How does a small protein grip a surface that mixes exposed aromatic rings with acidic side chains? The rings offer something to lean against, but a carboxylate pulled away from water needs a polar partner in return. That is the problem posed by this site on a plectrovirus-related protein from Spiroplasma, approached here with a 90-residue minibinder. Every structure and every shift in binding below comes from computation, with nothing measured at the bench.

The target sequence: MAPQAIFEPESEHFMDKFNIYKDDDNEENDNEEDEKSGFFKDINWNHNILELFEEIKKIKQDIWIQILTVYLDKNDNVSGIEFKITPEGSFYHDYIFVNFDEKGKITNDLKENIETYKEQDKDDDFYLDFKVVKKFYQTLMNLQNKQKNNN

The starting binder: MLRKKLLKLFKEFVDEVKKAGGSADEFSDEKMAEIAEKIDEFLKENDIERLEKFIEEEISYSEDDPPKVHEAKYLFKRRVKNLLNFFQKQ

Predicted starting complex, target first:
Amino acid sequence: MAPQAIFEPESEHFMDKFNIYKDDDNEENDNEEDEKSGFFKDINWNHNILELFEEIKKIKQDIWIQILTVYLDKNDNVSGIEFKITPEGSFYHDYIFVNFDEKGKITNDLKENIETYKEQDKDDDFYLDFKVVKKFYQTLMNLQNKQKNNN
Amino acid sequence: MLRKKLLKLFKEFVDEVKKAGGSADEFSDEKMAEIAEKIDEFLKENDIERLEKFIEEEISYSEDDPPKVHEAKYLFKRRVKNLLNFFQKQ
Repeated sequence: MAPQAIFEPESEHFMDKFNIYKDDDNEENDNEEDEKSGFFKDINWNHNILELFEEIKKIKQDIWIQILTVYLDKNDNVSGIEFKITPEGSFYHDYIFVNFDEKGKITNDLKENIETYKEQDKDDDFYLDFKVVKKFYQTLMNLQNKQKNNN
Repeated sequence: MLRKKLLKLFKEFVDEVKKAGGSADEFSDEKMAEIAEKIDEFLKENDIERLEKFIEEEISYSEDDPPKVHEAKYLFKRRVKNLLNFFQKQ
């Protein structure tokens, strides 16, 4: 029985909701929320981002990967996703932010992201060890490389 | 908007530190307002590098921090860095 990442973005359970953040023209109104709860079906997903979700489902590791916040541009296209990563049975978690261009291709500097993560992990006992997030970052890197070759 | 999201994250961070037993003086209402004003100032000037340095210096770790306070500081800084990187690429 191989442990697998738990990623359920299309669940009909109401606790699987995530926040949707959309930048709008009403920036001066601090009393209104820019974030609203939503479901997977509420987003116009680019096919490259759907491919990312299929690759995440293939991760062989005992972790929970949750969409916490989806960021939309003014055209309702996904420009960013904040993921929450929790090892199964852990009291600790972390956040990884993935940036997308208008075609849904990953735009992060993933080598820099990994270096930054490893430096903080070295200095603190309660950070998630890079081994916990390594396969997630490898999944991002593999997909980004494929996206660059598929011009 | 970056301003609204950043200030919301800061408010949530302060609430988490207070629940975890952090010092009331470190995150008093006056200190919160001061930090929020500086965040707003740097954002108006689009000076993301100074904003990031300000947060890193203002929210520093202490060996006396309870474990949950230390975690709250780490997660806040991580999310701030992620947001700043995201909005810089807009």

In the starting model, the binder's fourth helix lies across the target's strands, while its first helix sits by target Y21 and an acidic loop. Each variant is made from the best design so far and compared with it. Mutations always refer to the binder.

Q: In helix 4, binder H70 hydrogen-bonds to target D124 and rests against F126. Binder R78 forms a salt bridge with target D94, touches Y117 and hydrogen-bonds to Q120. Would ordering H70K with R78L give me a better binder?

A: No, the prediction is a far worse binder, with no reliable bound arrangement. Leucine cannot replace arginine's polar interactions, which is a plausible cause, but this pair alone cannot assign the blame.

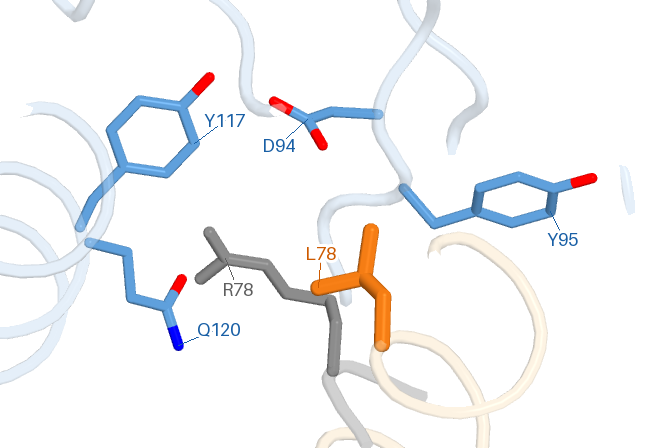
R78L, with the old side chain in gray, the new one in orange, and target D94, Y95, Y117 and Q120 in blue. In every panel, a dashed line is a polar contact in that particular model; only those that persist from model to model count as bonds in the text.

Q: Binder K4, in helix 1, touches target D30 and forms a salt bridge with D34, while the binder's loop residue Y61 grazes target Y127. Do K4R and Y61E strengthen the binder's hold?

A: Yes, predicted binding strengthens, and both mutations are carried forward. R4 pairs with both target aspartates and hydrogen-bonds to the backbone of target N31, while E61 makes no lasting contact. Arginine's broad charged group may suit this acidic loop, though its effect is not separated from that of Y61E.

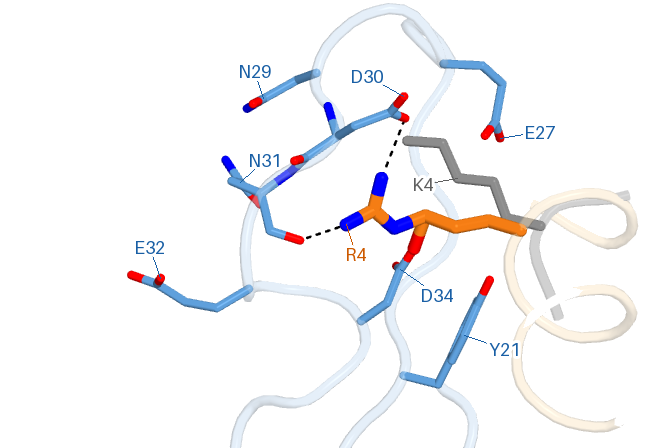
K4R beside target D30, N31, E32 and D34.

Q: Binder L75, in helix 4, sits against target H93, D94 and Y95. Does L75T strengthen or weaken the complex?

A: It does neither in the prediction, so leucine stays. The shorter threonine reaches only target Y95, and binder R78 loses its hydrogen bond to target Q120. Apparently neither that bond nor leucine's full reach is essential.

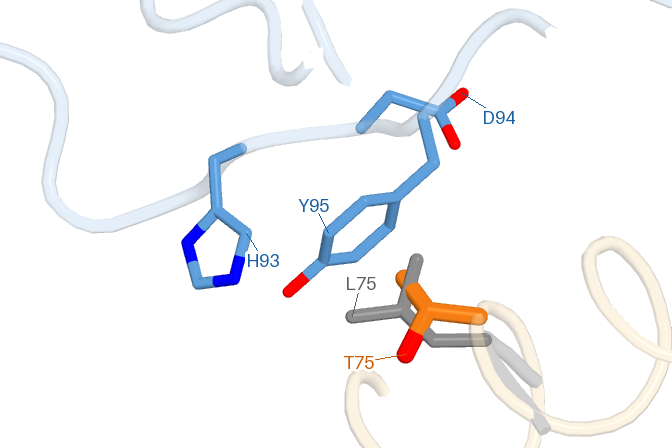
L75T with target H93, D94 and Y95.

Q: Further along helix 4, binder R79 forms a salt bridge with target E82 and lies against Y95, and binder L83 touches target Y71. Would a variant with R79M and L83I bind less well than the best design so far?

A: Yes, it is expected to bind far less well, and the model finds no convincing way to seat it. Methionine removes the charge facing target E82, while isoleucine branches closer to the backbone and may fit differently. Either could contribute.

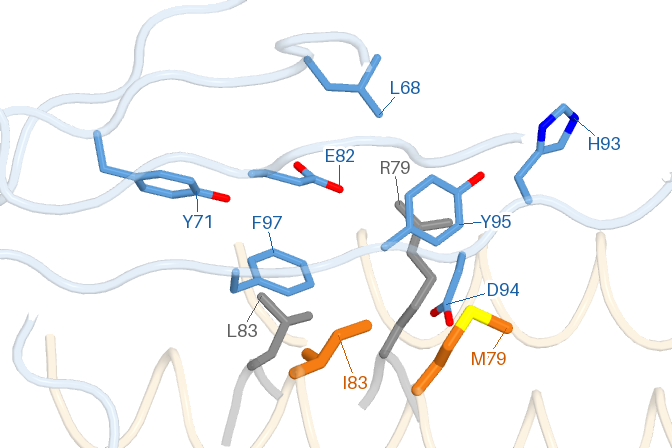
R79M and L83I among target Y71, E82, Y95 and F97.

Q: Binder R78 reaches target D94, Y117 and Q120. Would ordering R78I on its own get me a better binder?

A: No, a far worse one by prediction, without a dependable bound structure. This time position 78 is isolated. A short hydrocarbon side chain probably fails because it leaves target D94 without its charged partner, which would also account for the earlier variant containing R78L.

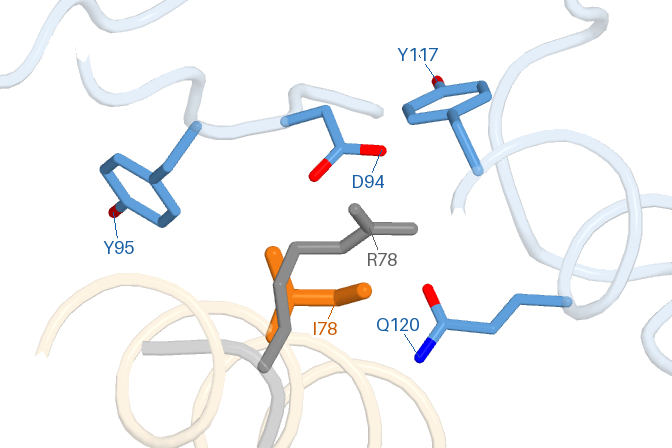
R78I facing target D94, Y95, Y117 and Q120.

Q: Binder K8, in helix 1, just brushes target E35, and binder Y74, in helix 4, now touches and hydrogen-bonds to target Q120. Do K8N and Y74L tighten the grip on the target?

A: No, computed binding gets weaker. N8 has no steady partner, and L74 meets target Y127 instead of Q120. The cost could come from losing the tyrosine, from removing a positive charge near the acidic loop, or from both.

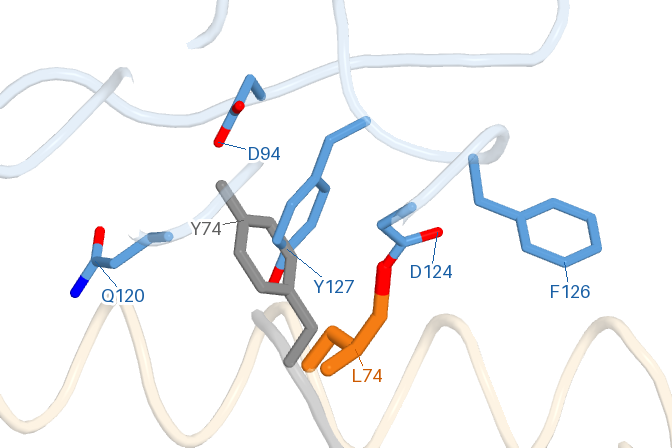
Y74L near target Q120, F126 and Y127.

Q: On helix 4, binder L75 still contacts target H93, D94 and Y95, and binder N82 rests on target F97. Do L75V and N82D together strengthen or weaken the complex?

A: They strengthen the modelled complex, and this becomes the best design so far. V75 keeps only target Y95, and D82 stays on target F97. New contacts appear further away, where binder P67, H70 and E71 meet target Y127, D123 and F126, respectively. The helix may be settling a little differently, but neither mutation can take the credit alone.

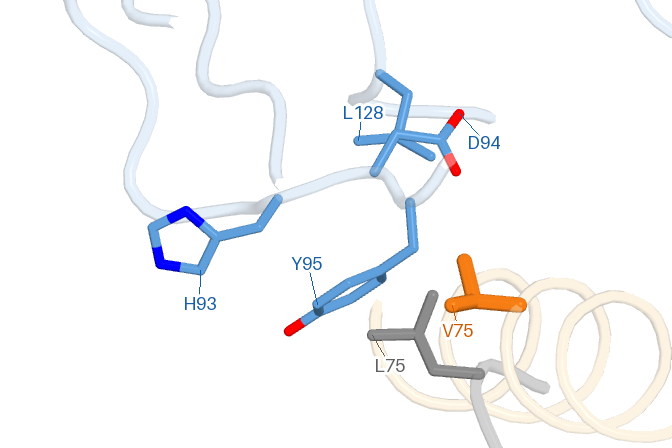
L75V alongside target H93, D94, Y95 and L128.

Q: Binder R4 now hydrogen-bonds to the backbone of target N31, and binder F86, late in helix 4, covers target Y71, S79, G80 and F97. Would the variant with R4K and F86Y bind less well?

A: No, it is predicted to bind about as well, and it is not kept. K4 only skims the acidic loop, while Y86 gives up target G80 and adds a hydrogen bond to target S79. Either ring seems acceptable at position 86, although the two mutations could be offsetting each other.

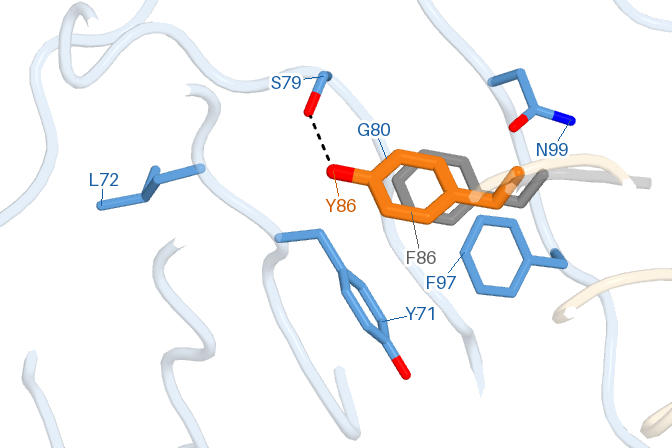
F86Y against target Y71, S79, G80 and F97.

Q: Binder R79 continues to pair with target E82 and lean on Y95. Would ordering R79A give me a better binder than I have now?

A: No, the computed result is far worse, with no trustworthy placement on the target. Alanine removes both the charge and the long side chain, so the salt bridge, the contact with the ring, or both are likely to be central.

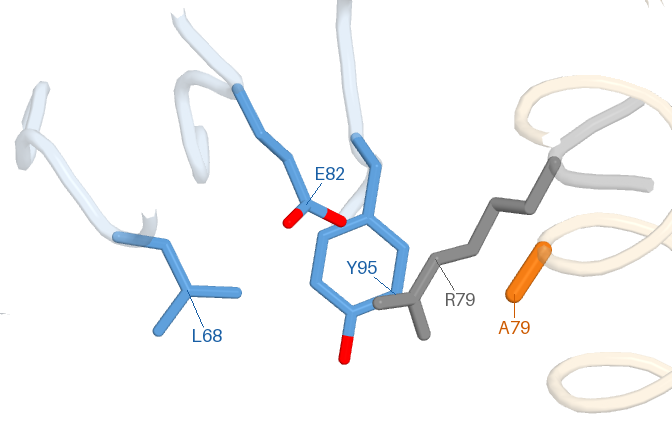
R79A with target L68, E82 and Y95.

Q: Asparagine offers a polar amide where binder R79 meets target E82 and Y95. Does R79N strengthen the binder's hold?

A: No, predicted binding gets much weaker, and again no clear complex emerges. Polarity alone appears insufficient: asparagine is neutral and probably too short to reach the glutamate as arginine does.

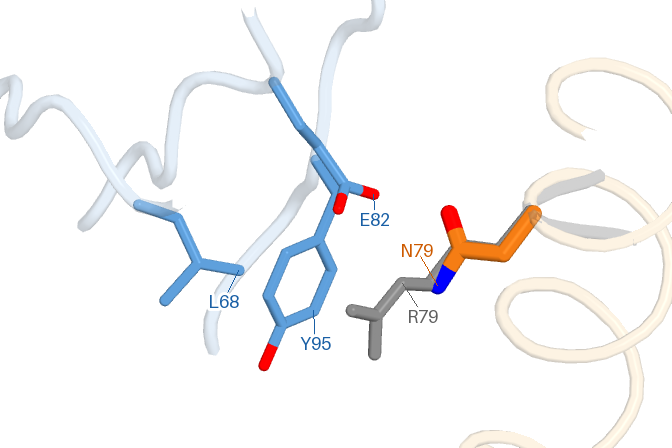
R79N laid onto the earlier design's pose, with target L68, E82 and Y95.

Q: Binder D82 touches target F97, a ring that binder F86 also contacts along with target Y71, S79 and G80. Do D82L and F86Y strengthen or weaken the complex?

A: They weaken it greatly in the prediction, leaving no credible bound structure. F86Y is tolerated in its earlier pairing, so suspicion falls on D82L or the combination. Leucine might seem a natural neighbor for phenylalanine, and the contacts do not explain the loss.

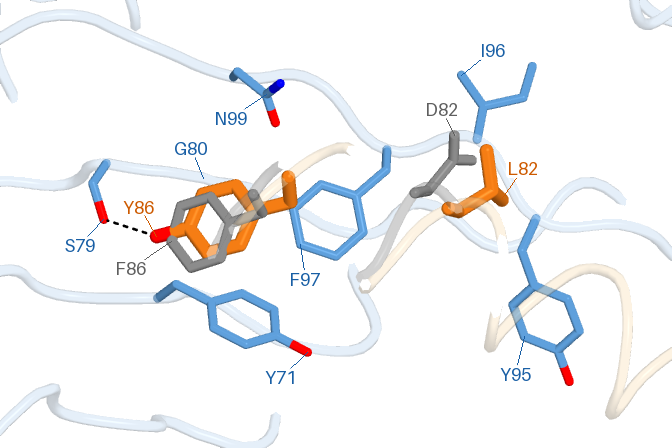
F86Y and D82L near target Y71, S79, F97 and N99.

Q: Back in helix 1, binder K5 lies against target Y21. Would the K5P variant bind less well than the best design so far?

A: No, it is expected to bind better, and K5P is carried forward. P5 touches both Y21 and Y71 of the target. Binder K8 and R78 gain hydrogen bonds to target N19 and Q120, respectively, and binder L83 reaches target F97. Proline often disrupts helices but is tolerated near their beginnings, and here its compact ring plausibly nestles against the tyrosines.

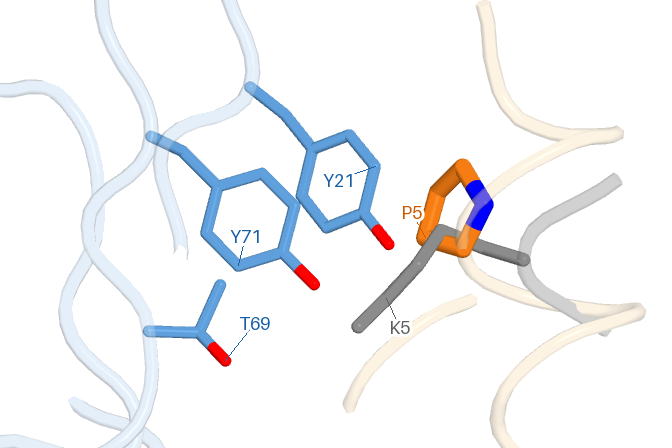
K5P beside target Y21, T69 and Y71.

Q: Early in helix 4, binder K68 touches target Y92, and binder Y74 now simply rests on target Q120. Would ordering K68L with Y74F buy me a better binder?

A: No, an equivalent one by prediction, so neither is adopted. L68 adds target Y127 and F74 adds target F126, each keeping its old partner, but binder M1 loses its contacts with target Y21, K22 and D23. Gains and losses may cancel, and the hydroxyl of Y74 looks dispensable here.

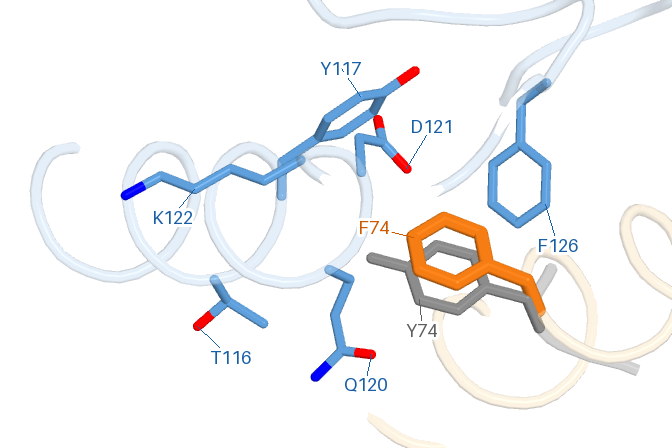
Y74F among target T116, Y117, Q120 and F126.

Q: Binder H70 currently leans on target F126. Does H70K alone strengthen the hold on the target?

A: No, modelled binding stays roughly where it was, and histidine remains. Lysine touches the same ring, presumably through its hydrocarbon stem. This tolerance points further toward R78L as the trouble in the first variant, although the surrounding design has since changed.

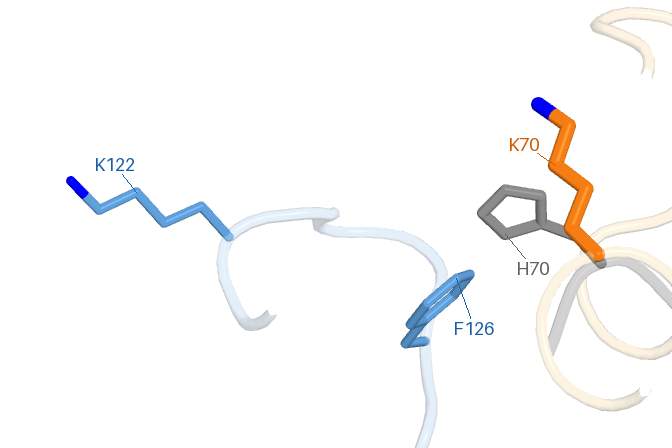
H70K next to target K122 and F126.

Q: Binder E71, in helix 4, contacts target Y92 and F126, while binder Y74 contacts target Q120. Do E71H and Y74F strengthen or weaken the complex?

A: Neither, according to the prediction, and the design is unchanged. H71 touches target Y92 and L128 and hydrogen-bonds to the backbone of H93, while F74 touches target Q120 and L128. Meanwhile, binder M1, K8 and R78 each give up an interaction, so the new contacts may amount to an even trade.

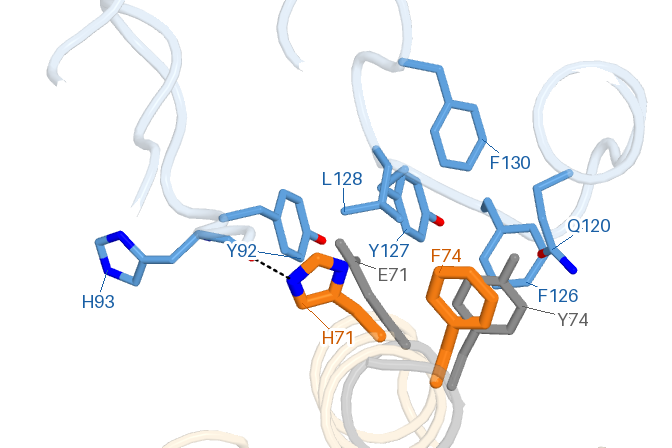
E71H and Y74F with target Y92, H93, Q120, F126 and L128.

Q: Binder E71 sits against target Y92 and F126, and binder L83 spans target Y71 and F97. Would a variant with E71D and L83F bind less well?

A: Yes, far less well in the computation. D71 keeps the same partners, but F83 loses target F97. Binder M1, P5 and K8 also lose contacts, despite small additions by binder V75 and R79. A bulkier residue at 83 might crowd target Y71 and dislodge the first helix, though the shorter acid at 71 cannot be excluded.

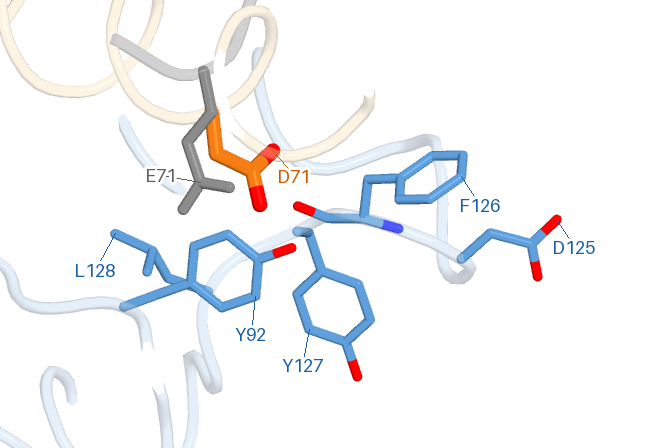
E71D near target Y92, F126, Y127 and L128.

Q: At the binder's tip, M1 touches target Y21, K22 and D23, while binder R79 holds target E82 and Y95. Would ordering M1E with R79I give me a better binder?

A: No, it is predicted to be far worse, with no settled position on the target. The effect of M1E is not isolated, but every other replacement of R79 fares the same way, so losing the arginine is probably explanation enough.

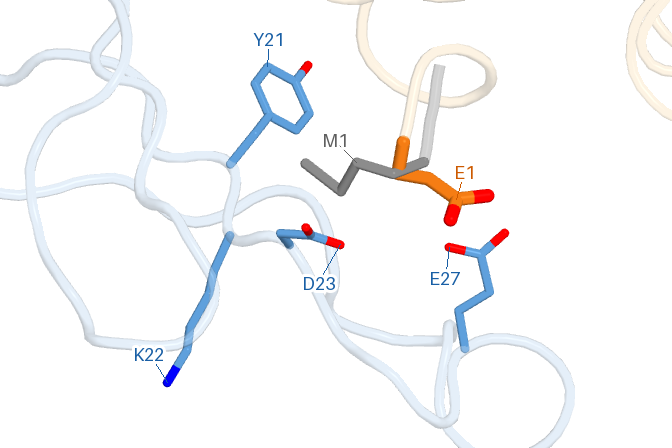
M1E laid onto the earlier design's pose, with target Y21, K22, D23 and E27.

The best design overall is the one completed by K5P. It carries K4R, K5P, Y61E, L75V and N82D, has a confidently modelled interface, and is predicted to bind far better than the starting binder.

Its sequence: MLRRPLLKLFKEFVDEVKKAGGSADEFSDEKMAEIAEKIDEFLKENDIERLEKFIEEEISESEDDPPKVHEAKYVFKRRVKDLLNFFQKQ

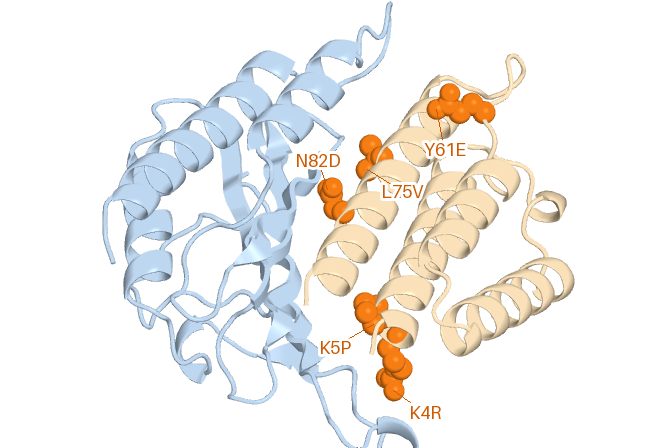
The whole final complex, with the target in pale blue, the binder in pale orange, and side chains that differ from the start as orange spheres.

Above all, the predictions favor a binder with two arginines in the middle of helix 4: R78 paired with target D94 beside Y117, and R79 paired with target E82 beside Y95. Each combines a positive charge with enough length to lie along a ring. Every variant that puts a neutral residue at either position is predicted to be far worse.

Around that core, the predictions favor modestly sized side chains against the target's aromatics: binder V75 on target Y95, binder L83 across target Y71 and F97, and binder P5 against target Y21 and Y71. Proline is the only gain traced to a single mutation. An aromatic ring at binder position 86 covers the adjoining strands, and positive residues at 4 and 8 appear to suit the acidic loop. Aspartate at 82 is favored in company with V75, while binder positions 68, 70 and 71 accept some substitutions without benefit.

The changes to avoid, besides losing either arginine, are less certain because each comes paired with another mutation. On that evidence, the predictions favor keeping a ring at binder position 74, keeping leucine away from 82, and not enlarging 83 to phenylalanine.